# Antibody replacements against an IDEAL domain protein

A surface that mixes carboxylates, nonpolar side chains and exposed backbone is a demanding one to bind: covering its greasy parts also strips water from polar groups, which then need new partners. This site, formed by loops and strands of the IDEAL domain-containing protein from Metabacillus fastidiosus, poses that problem to an antibody Fv. Every structure and binding outcome here comes from computation, not experiment.

Target sequence: MSQNFIVMKPFAHQIDCFCPDSIHAELLTINKQDIIKMTNECKFVDNNGWYSLIIINDESSFYIANEDLDMYVKQEKIISVLDIELKINYLKFSINQSLDKHDKVSFLKFTKELNDLRVFNTILNTM

Starting Fv: VH: EVQLVESGGGLVQPDGSLRLSCAVSGYSIDDSLGHNWIRQTPGKGLEWVASVNSQGNTYYNPSVKGRITISRDGSKNTFYLQMNSLRAEDTAVYYCAKTTYLVGSITFSVWGQGTLVTVSS VL: DIQLTQSPSSLSASVGDRVTITCRASKSLYEDGQNYLNWYQQKPGRAPKLLIYAASRLKSGVPSRFSGSGSGTHFTLTISSLQPEDFATYYCQQTYSSLLTFGQGTKVEIK

Predicted starting complex, target first:
Amino acid sequence: MSQNFIVMKPFAHQIDCFCPDSIHAELLTINKQDIIKMTNECKFVDNNGWYSLIIINDESSFYIANEDLDMYVKQEKIISVLDIELKINYLKFSINQSLDKHDKVSFLKFTKELNDLRVFNTILNTM
Amino acid sequence: EVQLVESGGGLVQPDGSLRLSCAVSGYSIDDSLGHNWIRQTPGKGLEWVASVNSQGNTYYNPSVKGRITISRDGSKNTFYLQMNSLRAEDTAVYYCAKTTYLVGSITFSVWGQGTLVTVSS
Amino acid sequence: DIQLTQSPSSLSASVGDRVTITCRASKSLYEDGQNYLNWYQQKPGRAPKLLIYAASRLKSGVPSRFSGSGSGTHFTLTISSLQPEDFATYYCQQTYSSLLTFGQGTKVEIK
């Protein structure tokens, strides 16, 4: 299964043109709630390493360096659909556990975190 | 729905000026990739004229450089082609088109219907 | 400048025919495993429509009877079984250089 990501924070990504005349290379603005779909297509570029072909919002596709993708995940700019689903499930469990233990501080913390993720519910339900 | 609509074409005398507009709906031109003008002469093929990218950088076909200026206005969601010192060879249907990258290569995926510019004495 | 020359300039064909159009580039359009060549279809009174990108990749929503092939300097657009809606002019386009250029077009007419 190809992995999908949801954009958590806006950022700019330099689209690499592998043509000899890079004048058409562009800086793409990637916005919160944009969807990045991974494909199974990859290629190795001398001196730059492995690239994966991605599709943004079912519109544009281009190769992205795997190193850049990993960096965006580490910077919390993007999150995999699987990981955000796991996070939501963890928060729901933690809220219930906090209620069982009468732990108001944890309840309020986890409830706020879950509420902050509700903006992504529509995207997750339509995927 | 994504739409590009050109306007401002018409008859103009040699050495005259004309400004074409491309009104965009369905997305914000501030949040998208580049925008382009492509022209087609009657009985001839297609010729790329000018581009403006998301960063505001402009690019021109050498055949029109110095006479033609592409610009954009994000508040009106519109981009423009200012044409000066017009010549008979500038007679064409002018299309605006949106840049889309497919497999990292530039494509013109969405086009307007075109507007006719006629340069005659 | 990269010049694209299409062959033939026009052709007449019947519904159901296999149609082949060629595009020859004045220099190679191949770099790092990719050919920078697109195909467009244009019907009278309408804007061009993208059919094929990267020489051989079919744009979403384009019928599978369209295919592209070739590499380097020689490229082919094929329509396996011509339909009434396919009578149009076809253009190749290169995106290898900053000066984007199109072929002169191939008009496909009903016989």

Numbering runs sequentially along each chain, not by an antibody scheme. H: and L: mark the antibody's heavy and light chains, and unprefixed residues belong to the target. Each variant is built on and compared with the template, the best design so far.

Initially, CDR-H3 pairs with the strand at Ser61, CDR-H2 meets Ile23, Glu26 and Leu27, and CDR-L1 and CDR-L3 address the loop from Phe18 to His24.

## 1. H:Y101K/L:Y96N

This variant is expected to reduce affinity sharply. In the template, H:Tyr101 rests against Ile15 and Glu26 and hydrogen-bonds to the His24 backbone, while L:Tyr96 lies against Pro20. The variant cannot be placed reliably on the target, so its contacts are unknown. Trading both rings for polar side chains plausibly costs nonpolar packing.

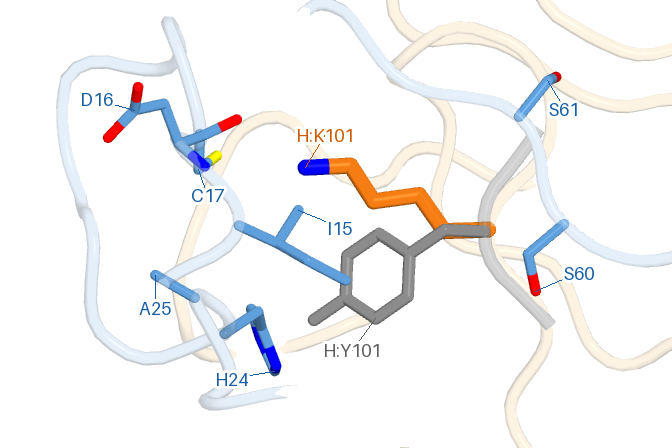
H:Y101K overlaid on the template's pose near Ile15, His24 and Ser61, with the old side chain gray, the new one orange and target residues blue. In every panel, a dashed line is a polar contact in that particular model; the discussion ignores those that don't recur across predictions.

## 2. H:S54Y/H:K98H

A large drop in affinity is expected. H:Ser54 hydrogen-bonds to the Leu27 backbone, and H:Lys98 forms a salt bridge with Glu59. No dependable binding geometry emerges for the variant. Histidine, shorter and mostly neutral, is a poor stand-in for lysine, and tyrosine may not fit where serine does; either could be responsible.

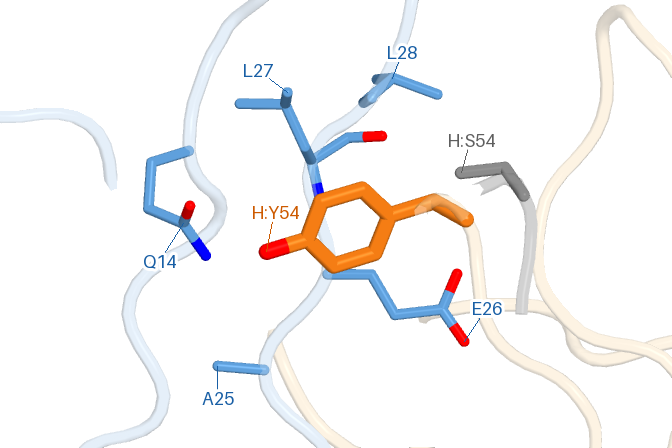
H:S54Y superimposed on the template's pose beside Glu26, Leu27 and Leu28.

## 3. L:D32F/L:S98K

These replacements are expected to enhance affinity. L:Phe32 keeps the aspartate's contact with Phe18 and adds a backbone hydrogen bond to Lys43. L:Lys98 still touches Ile23 but gives up the serine's hydrogen bonds to Asp21 and His24. Elsewhere, L:Tyr36 gains bonds to the Cys17 and Phe18 backbone, and H:Leu33 reaches Ile15. An aromatic ring probably suits Phe18 better than a carboxylate does, though the replacements are not tested separately. Both enter the template.

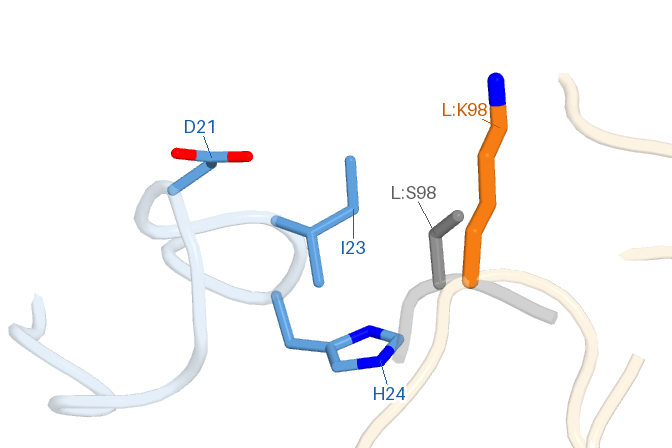
L:S98K with Asp21, Ile23 and His24.

## 4. H:V103Y/L:L100Y

The two tyrosines are expected to reduce affinity. H:Tyr103 reproduces the valine's packing on Leu53 and its backbone bonds to Ser61, so the larger ring adds no new partner. L:Tyr100 loses the leucine's contact with His24 and finds no stable alternative, which may account for the decline.

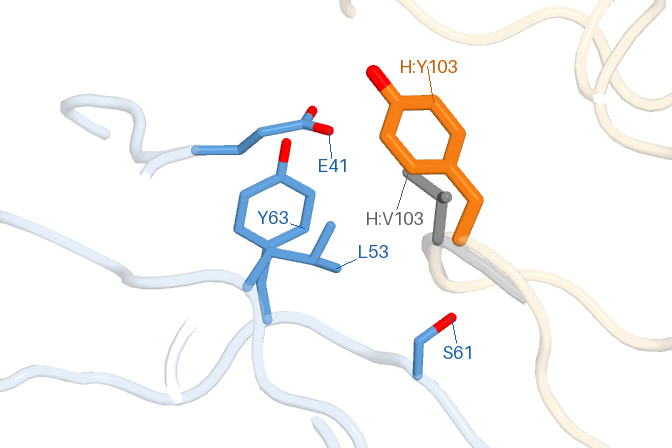
H:V103Y among Glu41, Leu53, Ser61 and Tyr63.

## 5. H:S54E/H:T100S

Lower affinity is expected from this pair. H:Glu54 leaves the Leu27 backbone to pack and hydrogen-bond at Thr29. H:Ser100, lacking threonine's methyl group, only grazes Glu59 where H:Thr100 lies against Glu59 and Ser60. New hydrogen bonds appear elsewhere, but L:Tyr36 releases the Cys17 and Phe18 backbone and H:Leu33 leaves Ile15. The added polar contacts apparently do not repay these losses.

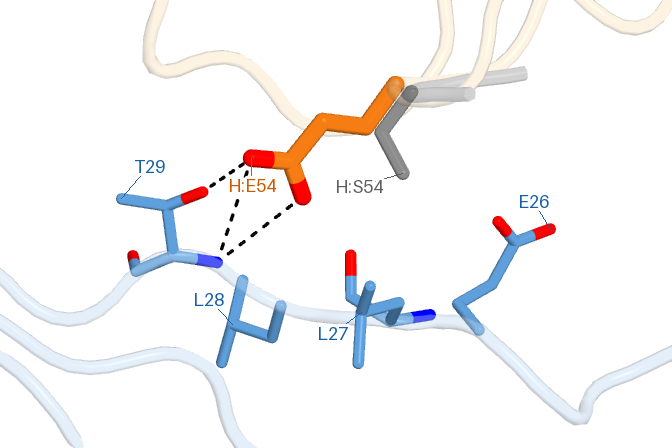
H:S54E alongside Glu26, Leu27, Leu28 and Thr29.

## 6. H:G34W/H:I106V

Affinity is expected to fall steeply. H:Gly34 bonds to Glu26 through its backbone, whereas H:Trp34 packs and bonds there through its side chain. H:Val106 keeps the isoleucine's contact with His24. The bonds from H:Ser54 to Leu27 and from L:Ser97 to His24 disappear, suggesting that the bulky indole may displace neighboring loops.

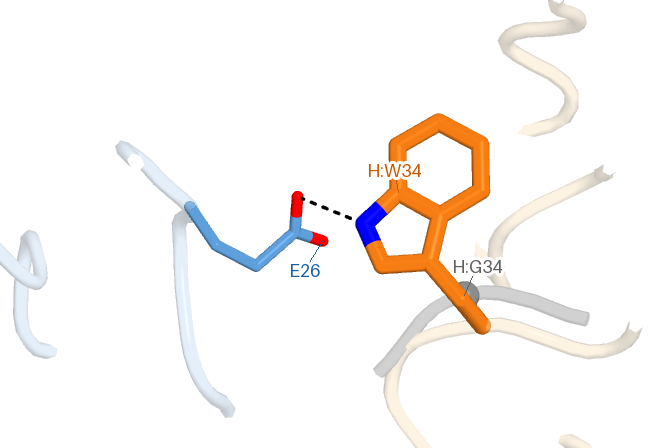
H:G34W next to Glu26.

## 7. H:Y101I/H:V103Y

This combination is expected to reduce affinity. H:Ile101 preserves backbone pairing with Ser61 but lacks the tyrosine's Ile15 contact and its bond to the His24 backbone. H:Tyr103 keeps the valine's contacts and also reaches Tyr63. H:V103Y is shared with variant 4, which makes it a suspect, but the losses at H:101 are an equally available explanation.

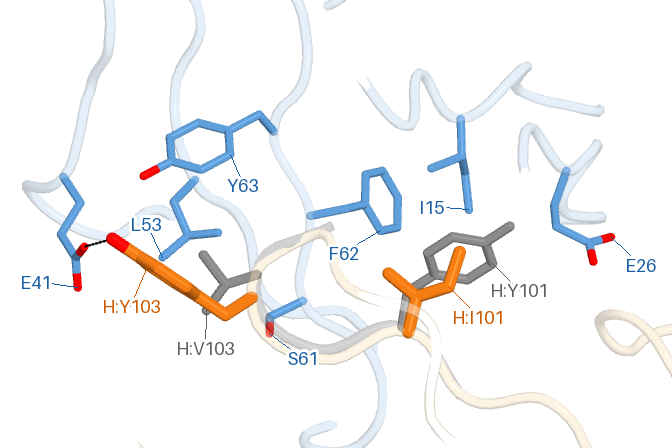
H:Y101I/H:V103Y with Ile15, Leu53, Ser61 and Tyr63.

## 8. H:D31H/H:L33T

Expected affinity is essentially unchanged. H:His31 packs against and hydrogen-bonds to Asn31, which the aspartate only brushes. The smaller H:Thr33 gives up the leucine's packing on Ile15 and Leu28, while H:Ser54 gains bonds to Glu26. Polar gains may offset the nonpolar loss, and the template stays as it is.

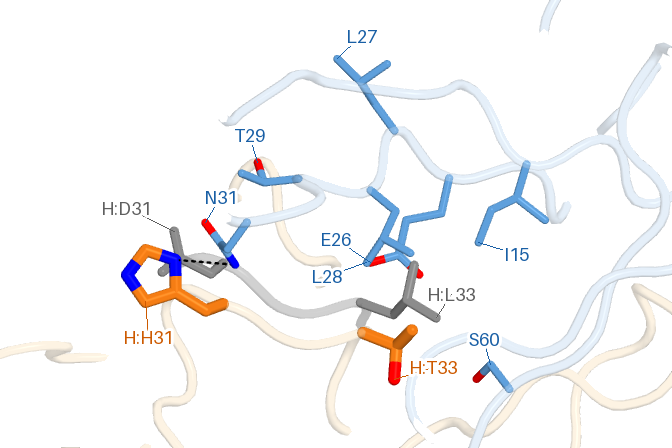
H:D31H/H:L33T near Ile15, Leu28, Thr29 and Asn31.

## 9. H:K98A/L:Y96L

Here affinity is expected to decline greatly. Alanine cannot maintain the H:Lys98 salt bridge to Glu59, and leucine lacks the flat face that L:Tyr96 offers Pro20. The variant's placement is too uncertain to assign contacts. Variants 1 and 2 each alter one of these positions with similar results, so both may matter, although neither is ever changed alone.

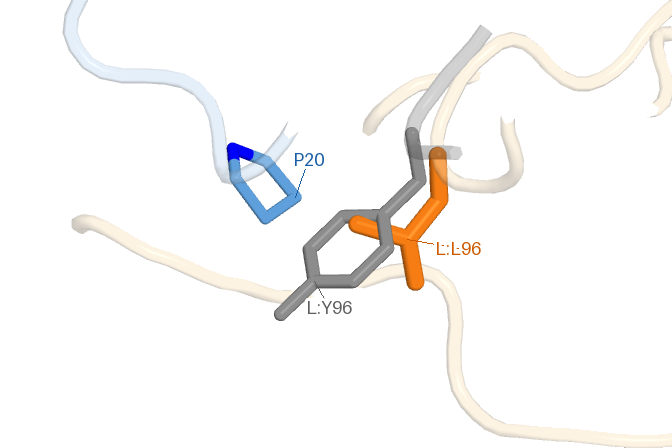
L:Y96L and the target's Pro20.

## 10. H:L33F/H:G34S

No appreciable change in affinity is expected. H:Phe33 retains the leucine's contacts with Ile15 and Leu28 and extends to Glu26 and Ser60. H:Ser34 keeps glycine's backbone bond to Glu26 and adds one from its hydroxyl. A small side chain thus seems tolerated at H:34, but the contacts do not explain why these additions bring no gain. Neither is adopted.

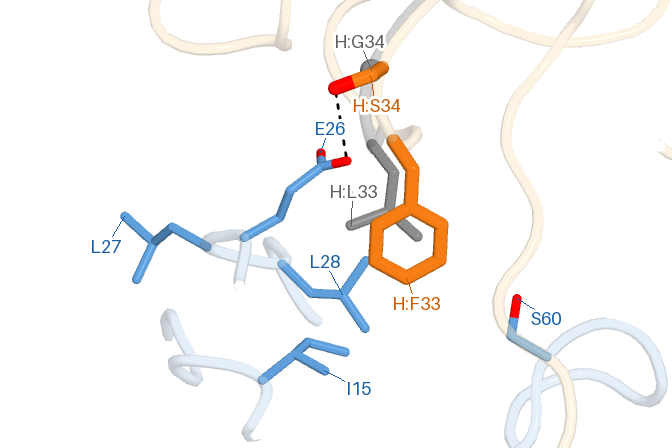
H:L33F/H:G34S with Ile15, Glu26, Leu28 and Ser60.

## 11. H:L102Y/L:T95D

The pair is expected to reduce affinity. H:Tyr102, like the leucine, only skims Glu59 and Ser61. L:Asp95 keeps threonine's backbone bond to His24 and adds a side-chain bond, while H:Ser54 loses its hold on Leu27. The contacts give no clear cause, though desolvating a carboxylate near an acidic loop could cost more than the new bond returns.

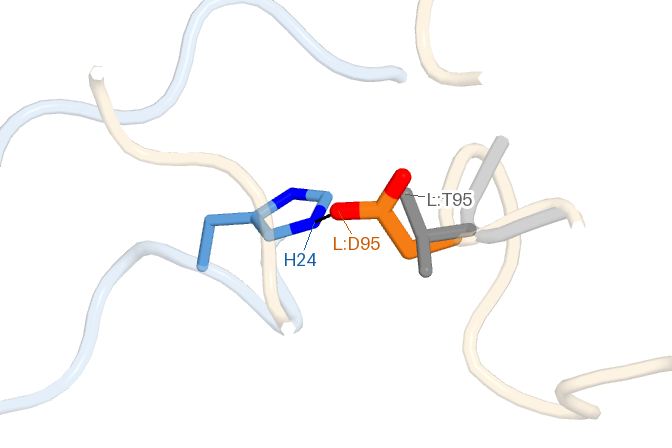
L:T95D beside His24.

## 12. H:Y101I/H:S105R

An enhancement of affinity is expected. H:Ser105 has no lasting target contact, but H:Arg105 reaches across to pack on Cys19 and His24, bringing positive charge toward an acidic loop. H:Ile101 loses the tyrosine's bond to His24, yet packs on Ile15 and Glu26 and remains paired with Ser61. H:Ser54 gains bonds to Glu26, while a few other contacts lapse.

Since H:Y101I also appears in the less favorable variant 7, arginine is the likelier contributor, though this is not isolated. The template takes both replacements.

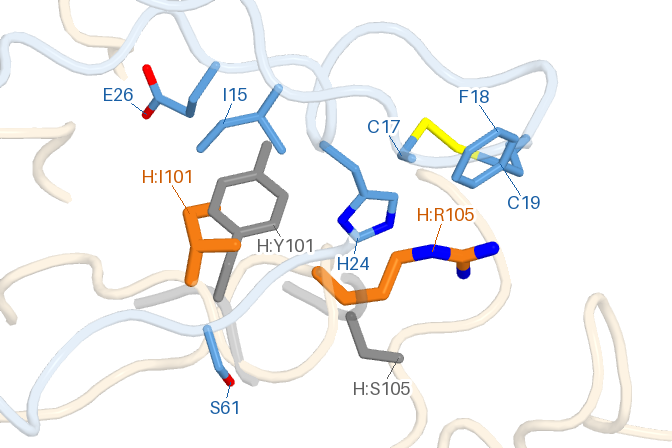
H:Y101I/H:S105R with Ile15, Cys19, His24, Glu26 and Ser61.

## 13. L:E31S/L:K98G

This variant is expected to enhance affinity further. L:Glu31 hardly meets Phe18, whereas the short L:Ser31 hydrogen-bonds to its backbone. L:Gly98 gives up the lysine's packing on Asp21 but bonds through its backbone to both Asp21 and His24. H:Trp48 and H:Tyr59 now pack on His24, and H:Asn53 bonds to the Ala25 backbone, although H:Tyr59 lets go of Ser22. Smaller side chains and one less carboxylate may let the target loop settle more snugly. Both replacements carry forward.

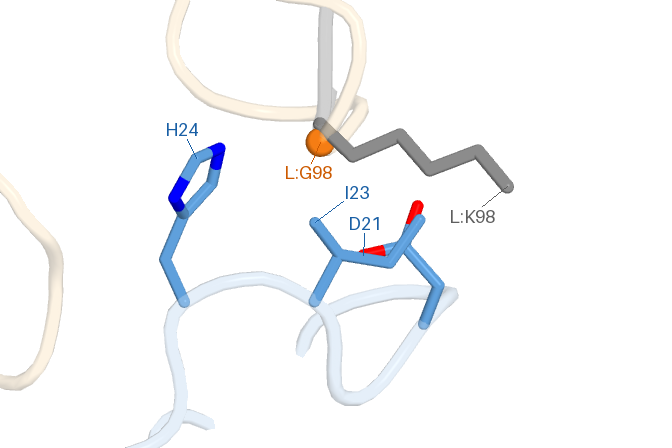
L:K98G with Asp21, Ile23 and His24.

## 14. H:G34E/H:L102R

A large reduction in affinity is expected. H:Glu34 contacts His24 but replaces glycine's backbone bond to Glu26 with a close approach of like charges. H:Arg102 stays as marginal to Glu59 and Ser61 as the leucine, forming no salt bridge. H:Arg105 loses the salt bridge to Asp21 and the bond to the Ile23 backbone that it makes in the template. Repulsion and crowding at H:34 are plausible causes, consistent with the results for tryptophan and serine.

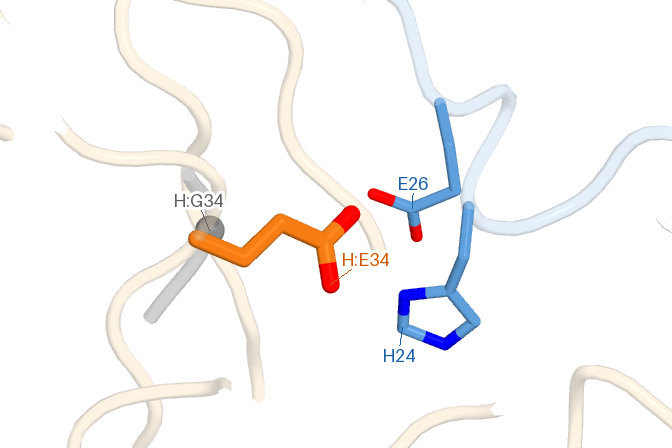
H:G34E near His24 and Glu26.

## 15. H:L33G/H:Y59R

These replacements are expected to reduce affinity substantially. H:Gly33 abandons the leucine's packing on Glu26 and Leu28, and H:Arg59 keeps the tyrosine's contact with Ile23 but not His24. The H:Gly34 bond to Glu26, the H:Trp48 contact with His24 and the H:Asn53 bond to Ala25 also vanish. Because threonine is tolerated at H:33 in variant 8, lost leucine packing seems an incomplete explanation; glycine's flexibility or the missing tyrosine ring may contribute.

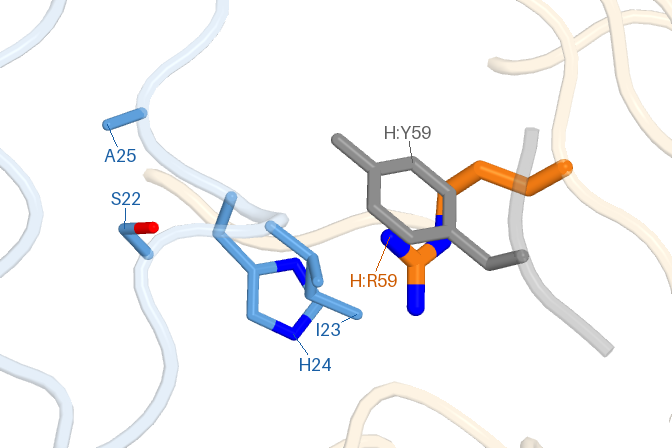
H:Y59R beside Ser22, Ile23, His24 and Ala25.

## 16. H:S51Y/L:F32M

Affinity is expected to be far lower. L:Phe32 now packs against Phe18, Lys43 and Val45; methionine retains only the Phe18 packing and the backbone bond to Lys43. H:Tyr51 reaches Ile23 and hydrogen-bonds to Glu26, where the serine merely brushes His24. However, H:Trp48 and H:Tyr59 lose His24, and H:Asn53 loses Ala25. The new ring may intrude on an already fitted region while methionine covers less of the nonpolar patch.

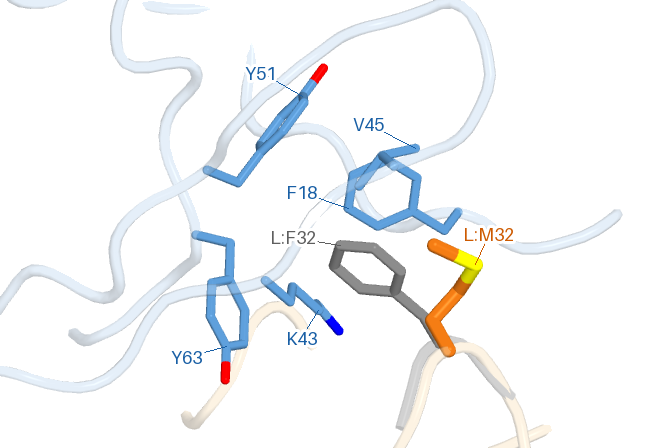
L:F32M with Phe18, Lys43 and Val45.

## 17. L:R57K/L:S97I

This variant is expected to reduce affinity severely. L:Arg57 forms a salt bridge with Glu41, and L:Ser97 sits at the edge of contact with Asp21. No trustworthy arrangement of the complex emerges, so explanations are tentative. Lysine keeps the charge but lacks arginine's reach and hydrogen-bonding geometry, and a branched isoleucine could crowd the Asp21 loop.

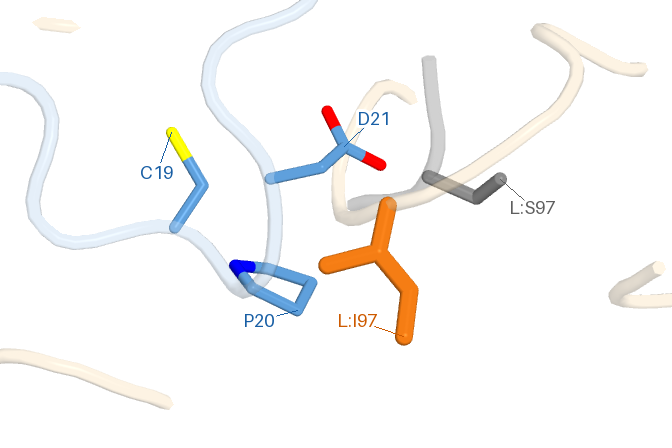
L:S97I overlaid on the template's pose near Cys19, Pro20 and Asp21.

## The resulting design

The best design overall is variant 13, which differs from the start by H:Y101I/H:S105R/L:E31S/L:D32F/L:S98G. Its predicted affinity is much higher than that of the starting Fv, and its interface is modelled with confidence.

Final Fv: VH: EVQLVESGGGLVQPDGSLRLSCAVSGYSIDDSLGHNWIRQTPGKGLEWVASVNSQGNTYYNPSVKGRITISRDGSKNTFYLQMNSLRAEDTAVYYCAKTTILVGRITFSVWGQGTLVTVSS VL: DIQLTQSPSSLSASVGDRVTITCRASKSLYSFGQNYLNWYQQKPGRAPKLLIYAASRLKSGVPSRFSGSGSGTHFTLTISSLQPEDFATYYCQQTYSGLLTFGQGTKVEIK

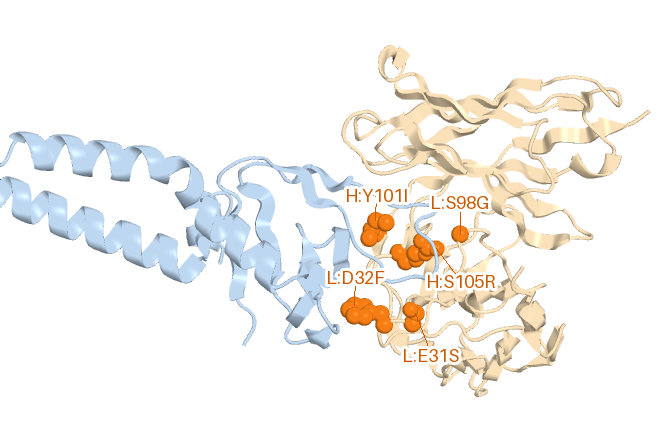
The final complex, with the target pale blue, the binder pale orange and side chains that differ from the start as orange spheres.

## What this target wants from a binder

Replacements always come in pairs, so preferences at single positions remain inferences.

The predictions favor close complementarity to the loop from Cys17 to Glu26. Small residues serve it at L:31, where serine bonds to the Phe18 backbone, and at L:98, where glycine's backbone meets Asp21 and His24. Glycine or serine suits H:34 beside Glu26, and serine suits H:54 by Glu26 and Leu27.

Aromatic side chains are favored at L:32 against Phe18, Lys43 and Val45, at L:96 against Pro20, and at H:59 against Ile23 and His24. His24 also packs against H:Trp48, H:Ile106 and L:Leu100. CDR-H3 pairs its backbone with Ser61, with isoleucine or tyrosine at H:101 covering Ile15 and valine retained at H:103.

Positive charge is favored where it reaches a carboxylate: H:Lys98 to Glu59, L:Arg57 to Glu41, and H:Arg105 to Asp21, the last also packing on Cys17 and Cys19.

The predictions argue against bulk at H:34, H:51 and H:54, added carboxylates near His24 and Glu26, and removal of the salt bridges or aromatic contacts. Extra hydrogen bonds or packing often bring no predicted gain, especially when contacts along the target loop are lost in exchange.